Minibinder variants against a bacterial YCII-related domain

The site on this bacterial YCII-related domain-containing protein posed a problem of mixed chemistry. A mostly helical surface placed phenylalanine, methionine and proline alongside threonine, lysines, arginine and aspartate, so a binder had to cover nonpolar atoms while accommodating polar and charged neighbours.

Target sequence: MFVITLRFADKTRAPQFMDGHNAWIRRGFDDGVFLLVGSLKPKAGGAILAHNASAEEIEARVKDDPFVAQGIVSAEILAIAPGRTDERLAFLKG

Starting minibinder, 66 residues: QLIPLSEQERAEFERSLREQEEFLDFPELLKNATPEVRREHEHFVAFFIAAFQEKVRRQRARRAAQ

Predicted structure:
């Protein structure tokens, strides 16, 4: 599984690409890859939990985010091999 | 290059601006704003106006082509 962070580098240009960014998020859920999308606190950007994809697929998907492509955010990708989980998340250990 | 907005378009402008300001945390940042934060917000608003105006132009053109 993966933890993706998207940290704002340029908030001012976000409006032009906001609809595309939201569509990109929606595709991640529709494709069964994103498990959670939330805000980094305080005021730092966004975070995504992802699974059901290779590292190469995650890297390619992140580059398709209009916010990443246009330099509105910078992305970091952390790969996690799941070790122990709550029973509600046991499917991650697959 | 500002186009006049209808009542409905103006309401959508205000709602959309508020939503994006919340997403980008501007209400909190502006409580103790430095000059840099104020300029960042001004630039954001200028980009938002341009993006919203273009969206309205596209929506109006699409309706006229029906």
């Amino acid at each position: 599984m993966f933890v993706i962070t998207l940290r704002f580098a340029d908030k001012t240009r976000a409006p032009q690409f906001m609809d595309g960014h939201n569509a990109w998020i929606r595709r991640g859920f529709d494709d069964g890859v994103f498990l959670l999308v939330g805000s980094l606190k305080p005021k730092a950007g966004g975070a995504i939990l992802a699974h059901n994809a290779s590292a190469e697929e995650i890297e390619a998907r992140v580059k398709d985010d209009p916010f990443v492509a246009q330099g509105i955010v910078s992305a970091e990708i952390l790969a996690i091999a799941p070790g122990r989980t709550d029973e509600r998340l046991a499917f991650l250990k697959g | 290059q500002l186009i006049p907005l209808s009542e409905q378009e103006r309401a959508e402008f205000e709602r959309s601006l508020r939503e994006q300001e919340e997403f980008l945390d501007f209400p909190e940042l502006l409580k103790n704003a430095t000059p840099e934060v104020r300029r960042e917000h001004e630039h954001f608003v200028a980009f938002f106006i341009a993006a919203f105006q273009e969206k309205v132009r596209r929506q109006r053109a699409r309706r006229a082509a029906q």

All structures, and every verdict on whether binding rose, fell or held, were computed rather than measured. Each variant was made from the template, meaning the best design up to that point. Mutated positions always belong to the binder, and target residues are labelled as such.

The first variant combined L to F at position 24 with F to M at position 47. In helix 1, L24 had rested against target F8, K11 and A14, with a backbone hydrogen bond to K11. In helix 3, F47 had covered target T12, R13 and P15. The pair was expected to weaken binding greatly. No reliable bound arrangement emerged, and neither mutation could be singled out.

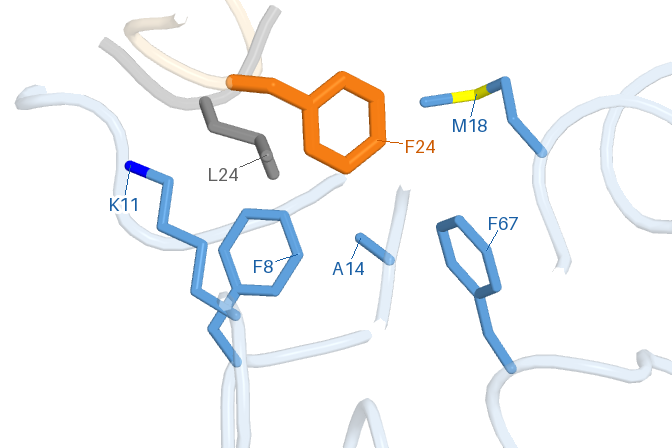
L to F at position 24 near target F8, K11 and A14, with the old side chain gray, the new one orange and target residues blue. The close-ups each come from a single predicted structure, whose polar contacts are dashed; the description keeps to bonds found in a majority of the models.

E to G at position 40 came with F to V at position 47. Both original residues, in helix 3, had touched target T12, and F47 also reached target R13 and P15. Next to the template, this variant was predicted to bind worse. Its placement was uncertain, but glycine and valine both favor helices poorly and may have loosened this one.

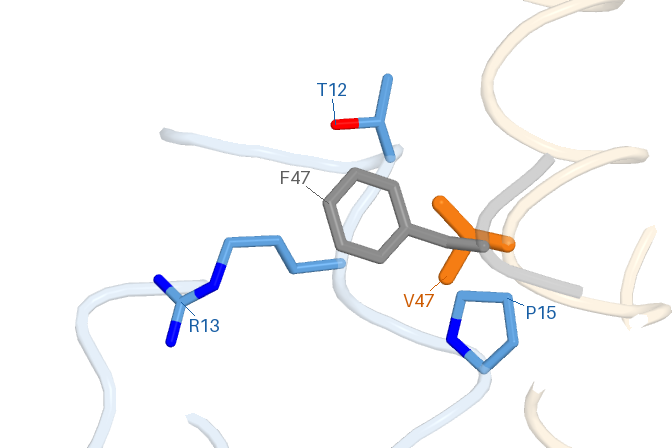
F to V at position 47, beside target T12, R13 and P15.

Q to R at position 20 changed a helix 1 residue that had lain against target P15 and M18. In predicted binding, the variant was severely impaired. The model could not place it with confidence. A longer, charged side chain may have been a poor match for that nonpolar patch.

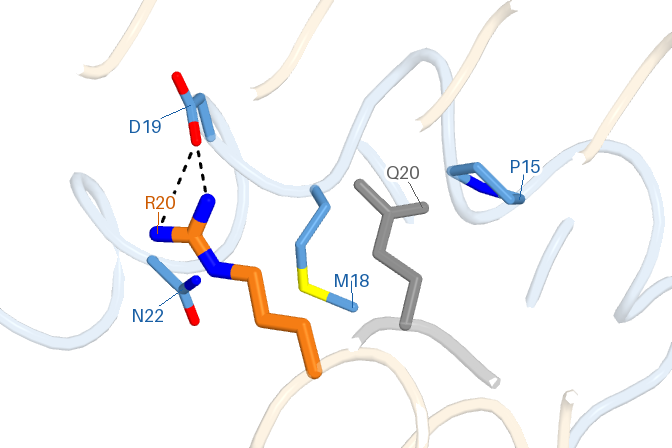
Q to R at position 20, with target P15, M18, D19 and N22.

D to G at position 25 was paired with V to S at position 37. The loop residue D25 had contacted target K43, while V37 in helix 3 had no steady partner on the target. Predicted affinity improved, and both mutations entered the template. G25 only grazed target K43 and S37 made no lasting contact, but binder F26 now leaned on target K11. Glycine may have let the loop reposition helix 2, although neither mutation was tested alone.

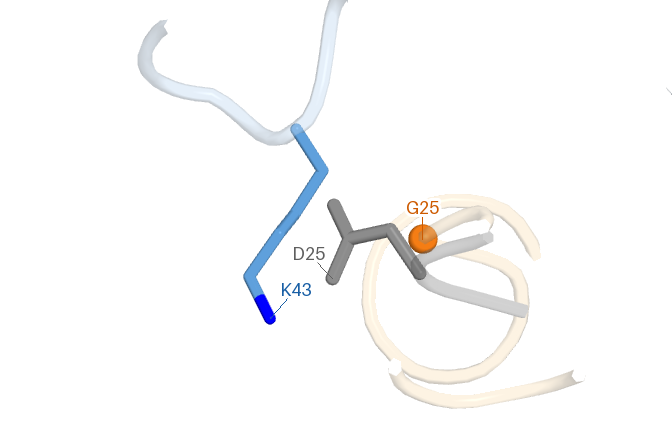
D to G at position 25, beside target K43.

In helix 2, F to L at position 26 accompanied L to Y at position 29. F26 had pressed against target K11, which L29 only brushed. These mutations were expected to weaken binding sharply. No trustworthy pose resulted. Losing an aromatic face against the lysine's hydrocarbon stem was one possible cause, and crowding by tyrosine another.

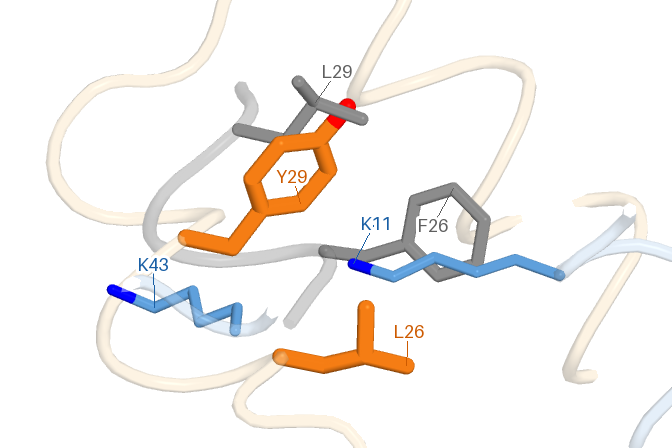
F to L at position 26 and L to Y at position 29, with target K11 and K43.

The next variant carried E to Y at position 40 and F to M at position 48. In this template, E40 had touched target K11 and T12, and F48 had met target P15. The variant was modelled as binding far worse than the template. Its geometry was unresolved, though removing an acid near lysine or a ring against proline could each have been costly.

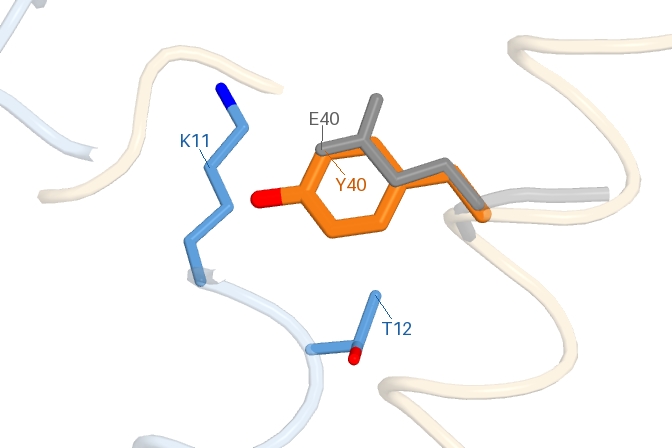
E to Y at position 40, laid onto the template's pose near target K11 and T12.

E to K at position 40, made alone, reversed the charge of the side chain beside target K11 and T12. Computed binding was badly impaired. Without a dependable pose the cause remained an inference, but repulsion between the new lysine and target K11 was plausible.

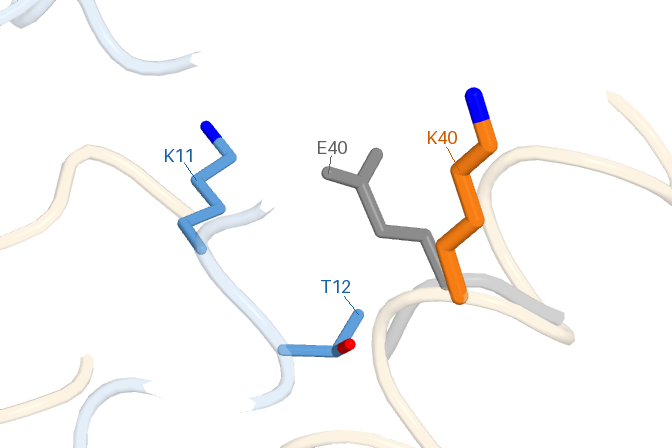
E to K at position 40, overlaid on the template's pose beside target K11 and T12.

Q to Y at position 20 replaced a glutamine that now contacted target M18. Predicted affinity after this mutation was greatly reduced. The binder found no well-defined seat. Since arginine had fared similarly, limited room for a large side chain seemed a better explanation than charge alone.

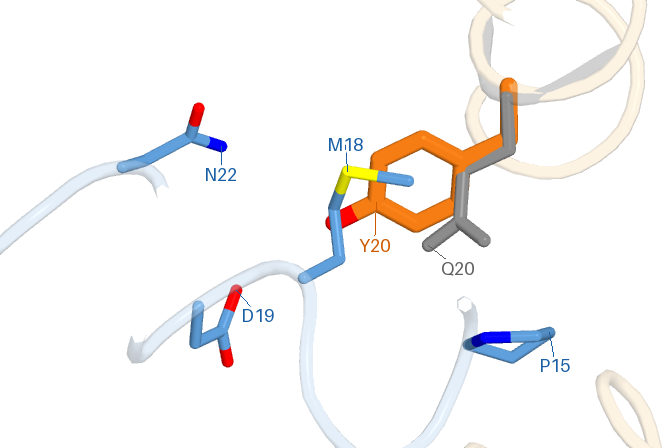
Q to Y at position 20, laid onto the template's pose near target P15, M18, D19 and N22.

A to P at position 33 was combined with H to A at position 43. A33 lay in a loop without steady target contact, and H43 in helix 3 had touched target T12. The combination was expected to improve binding, and both mutations were carried forward. A43 still met target T12, while P33 gained no regular partner. Proline may have stiffened the loop, or the small, helix-favoring alanine may have fitted the threonine more comfortably.

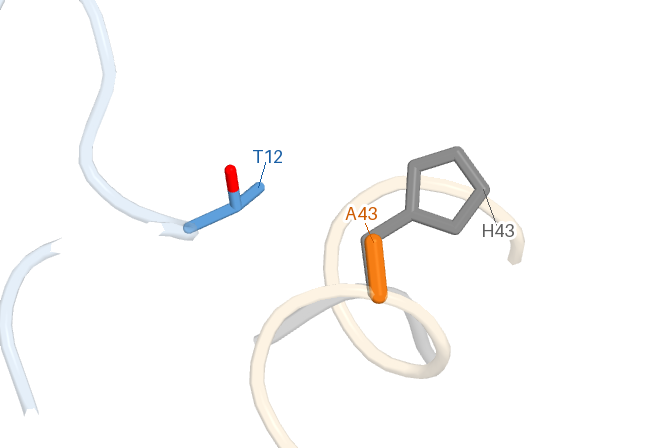
H to A at position 43, beside target T12.

F to I at position 23 came with F to Q at position 44. F23 in helix 1 had nestled among target F8, M18 and F67, and F44 in helix 3 had covered target T12 and P15. Against the template, the variant was predicted to bind far worse. No convincing complex was obtained. Removing both rings probably cost nonpolar packing, in unknown shares.

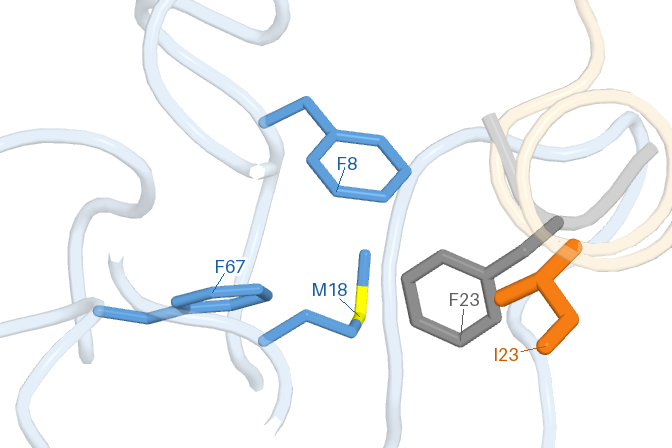
F to I at position 23, overlaid on the template's pose among target F8, M18 and F67.

E to H at position 40 and A to Y at position 43 altered two residues, about a helical turn apart, that had both touched target T12. In modelled binding, this variant was heavily impaired. Its contacts could not be read reliably. Loss of the acid and crowding around the threonine were both candidate causes.

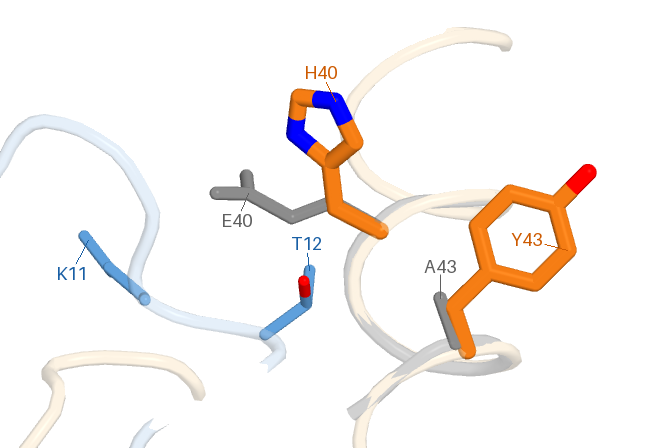
E to H at position 40 and A to Y at position 43, laid onto the template's pose near target K11 and T12.

E to K at position 22 was joined by E to K at position 40. E22 in helix 1 had formed a salt bridge and a backbone hydrogen bond with target K43, and E40 had contacted target T12. Expected affinity fell steeply, and the pose was indeterminate. Added positive charge likely clashed with the target's lysines, but the mutation at 40 had already been damaging alone, so the cost at 22 was unknown.

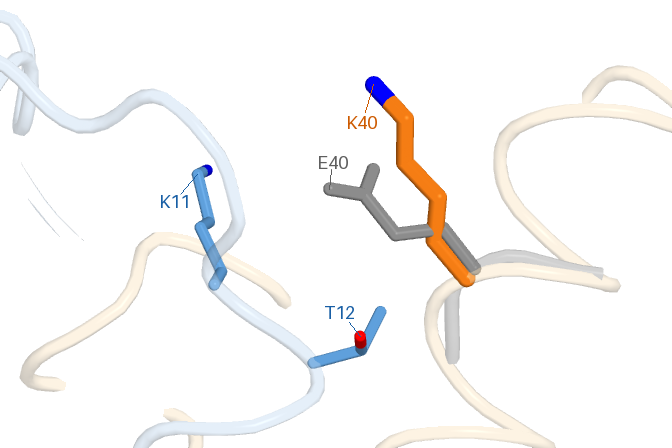
E to K at position 40, superposed on the template's pose with target K11 and T12.

L to D at position 24 was made with G to L at position 25. L24 had sat against target F8, K11 and A14, and G25 had skimmed target K43. Together they were expected to weaken binding severely. No firm placement emerged. Aspartate may have put charge against nonpolar surface, while leucine may have restricted the loop.

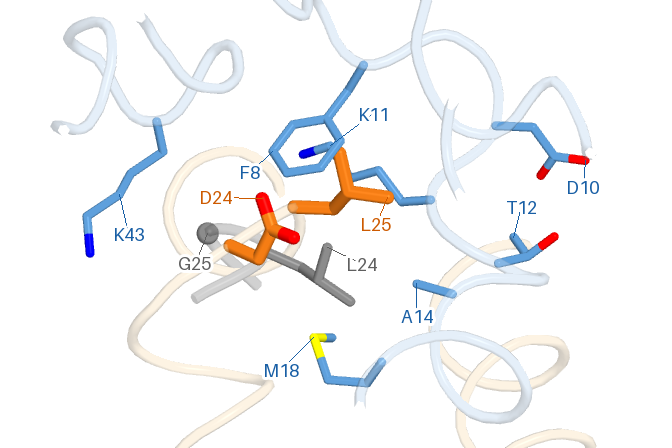
L to D at position 24 and G to L at position 25, laid onto the template's pose near target F8, K11, A14 and K43.

F to E at position 23 replaced the ring held among target F8, M18 and F67. Compared with the template, the variant was computed to bind worse. E23 kept only target M18, which binder L24 now also touched. The lost contacts with both target phenylalanines suggested that a flexible acid could not stand in for aromatic packing.

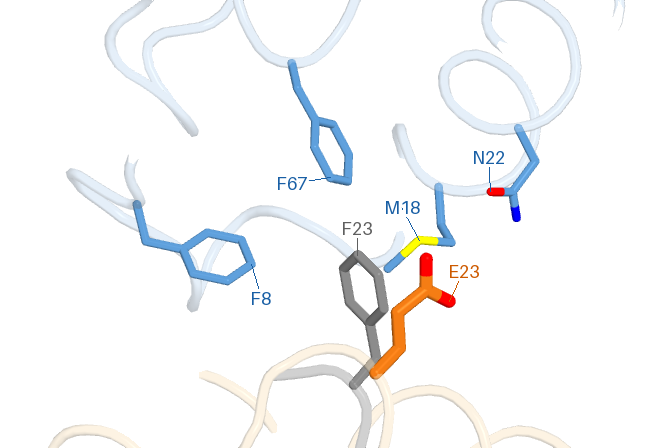
F to E at position 23, with target F8, M18 and F67.

F to N at position 47 exchanged the ring lying over target T12, R13 and P15 for a small amide. Predicted binding was improved, and this variant became the template. N47 hydrogen-bonded to the backbone of target T12 and still touched target P15, although binder A51 lost a contact with target Q16. The hydrogen bond probably outweighed the lost packing. The methionine and valine side chains tried here, each alongside another mutation, could not have donated it.

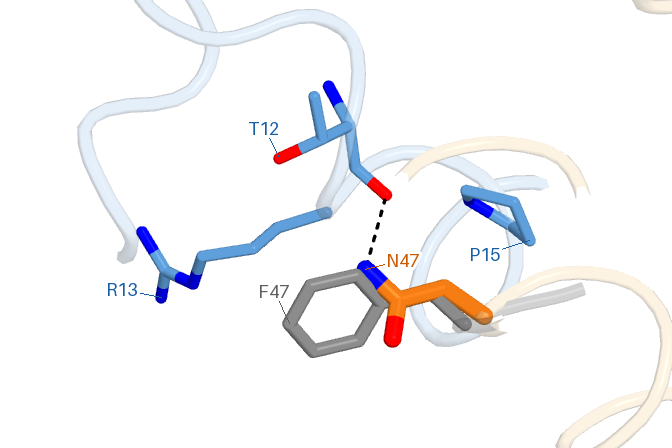
F to N at position 47, beside target T12, R13 and P15.

E to Q at position 40 accompanied F to H at position 44. E40 had contacted target T12, and F44 target P15. Modelled affinity was much reduced. Q40 and H44 kept those same partners, so the contacts did not explain the result. The missing negative charge or the more polar ring may have mattered.

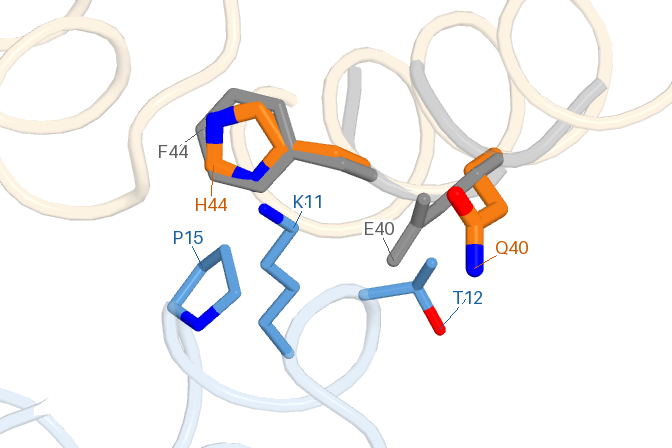
E to Q at position 40 and F to H at position 44, with target K11, T12 and P15.

F to M at position 26 and F to R at position 44 replaced rings that had rested on target K11 and P15, respectively. The pair was expected to weaken binding greatly. M26 had no steady target contact, and R44 lay against target K11, bringing like charges together. Binder Q20 and L24 picked up target P15, while binder A43 lost target T12 and binder A51 lost target P15. Repulsion and lost aromatic packing may both have shifted the interface.

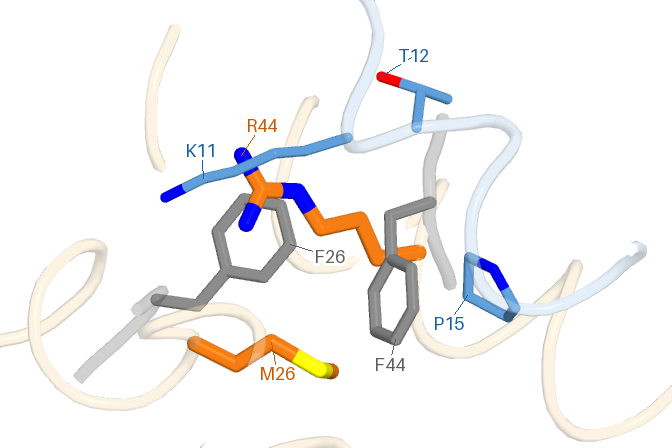
F to M at position 26 and F to R at position 44, with target K11, T12 and P15.

In helix 3, A to P at position 50 was paired with A to V at position 51. A50 had lacked a steady target contact, and A51 had touched target P15. The variant was predicted to bind about as well as the template, which was retained. V51 reached target Q16 as well as P15, and P50 gained no partner. Extra packing may have offset helix strain from proline, or neither may have mattered much.

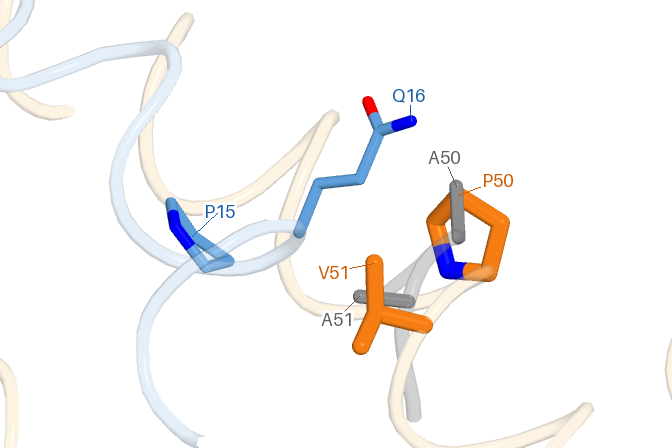
A to P at position 50 and A to V at position 51, near target P15 and Q16.

The best design overall carried D to G at position 25, A to P at position 33, V to S at position 37, H to A at position 43 and F to N at position 47. It was predicted to bind far better than the start, with a confidently modelled interface.

Final sequence: QLIPLSEQERAEFERSLREQEEFLGFPELLKNPTPESRREHEAFVANFIAAFQEKVRRQRARRAAQ

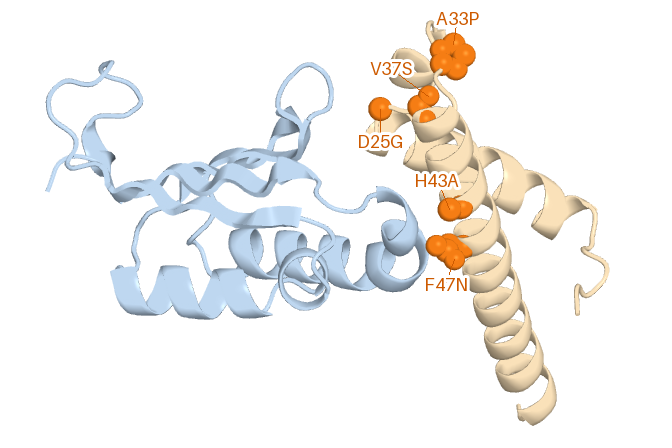
The final complex, with the target pale blue, the binder pale orange and side chains that differ from the start as orange spheres.

For this target, the predictions favored a nonpolar core: an aromatic ring at binder position 23 against target F8, M18 and F67, leucine at 24 against target F8, K11 and A14, and phenylalanines at 26 on target K11 and at 44 and 48 on target P15. Around it they favored a modestly sized glutamine at 20, glutamate at 40, a small residue at 43, and an amide at 47 able to bond to the backbone of target T12. Binder K55 retained its salt bridge with target D19 but was never varied, and the loop glycine and proline, like several of these preferences, were supported only by paired mutations. The predictions argued against bulky residues at 20 and 43, polar or charged replacements in the core, and positive charge near target K11.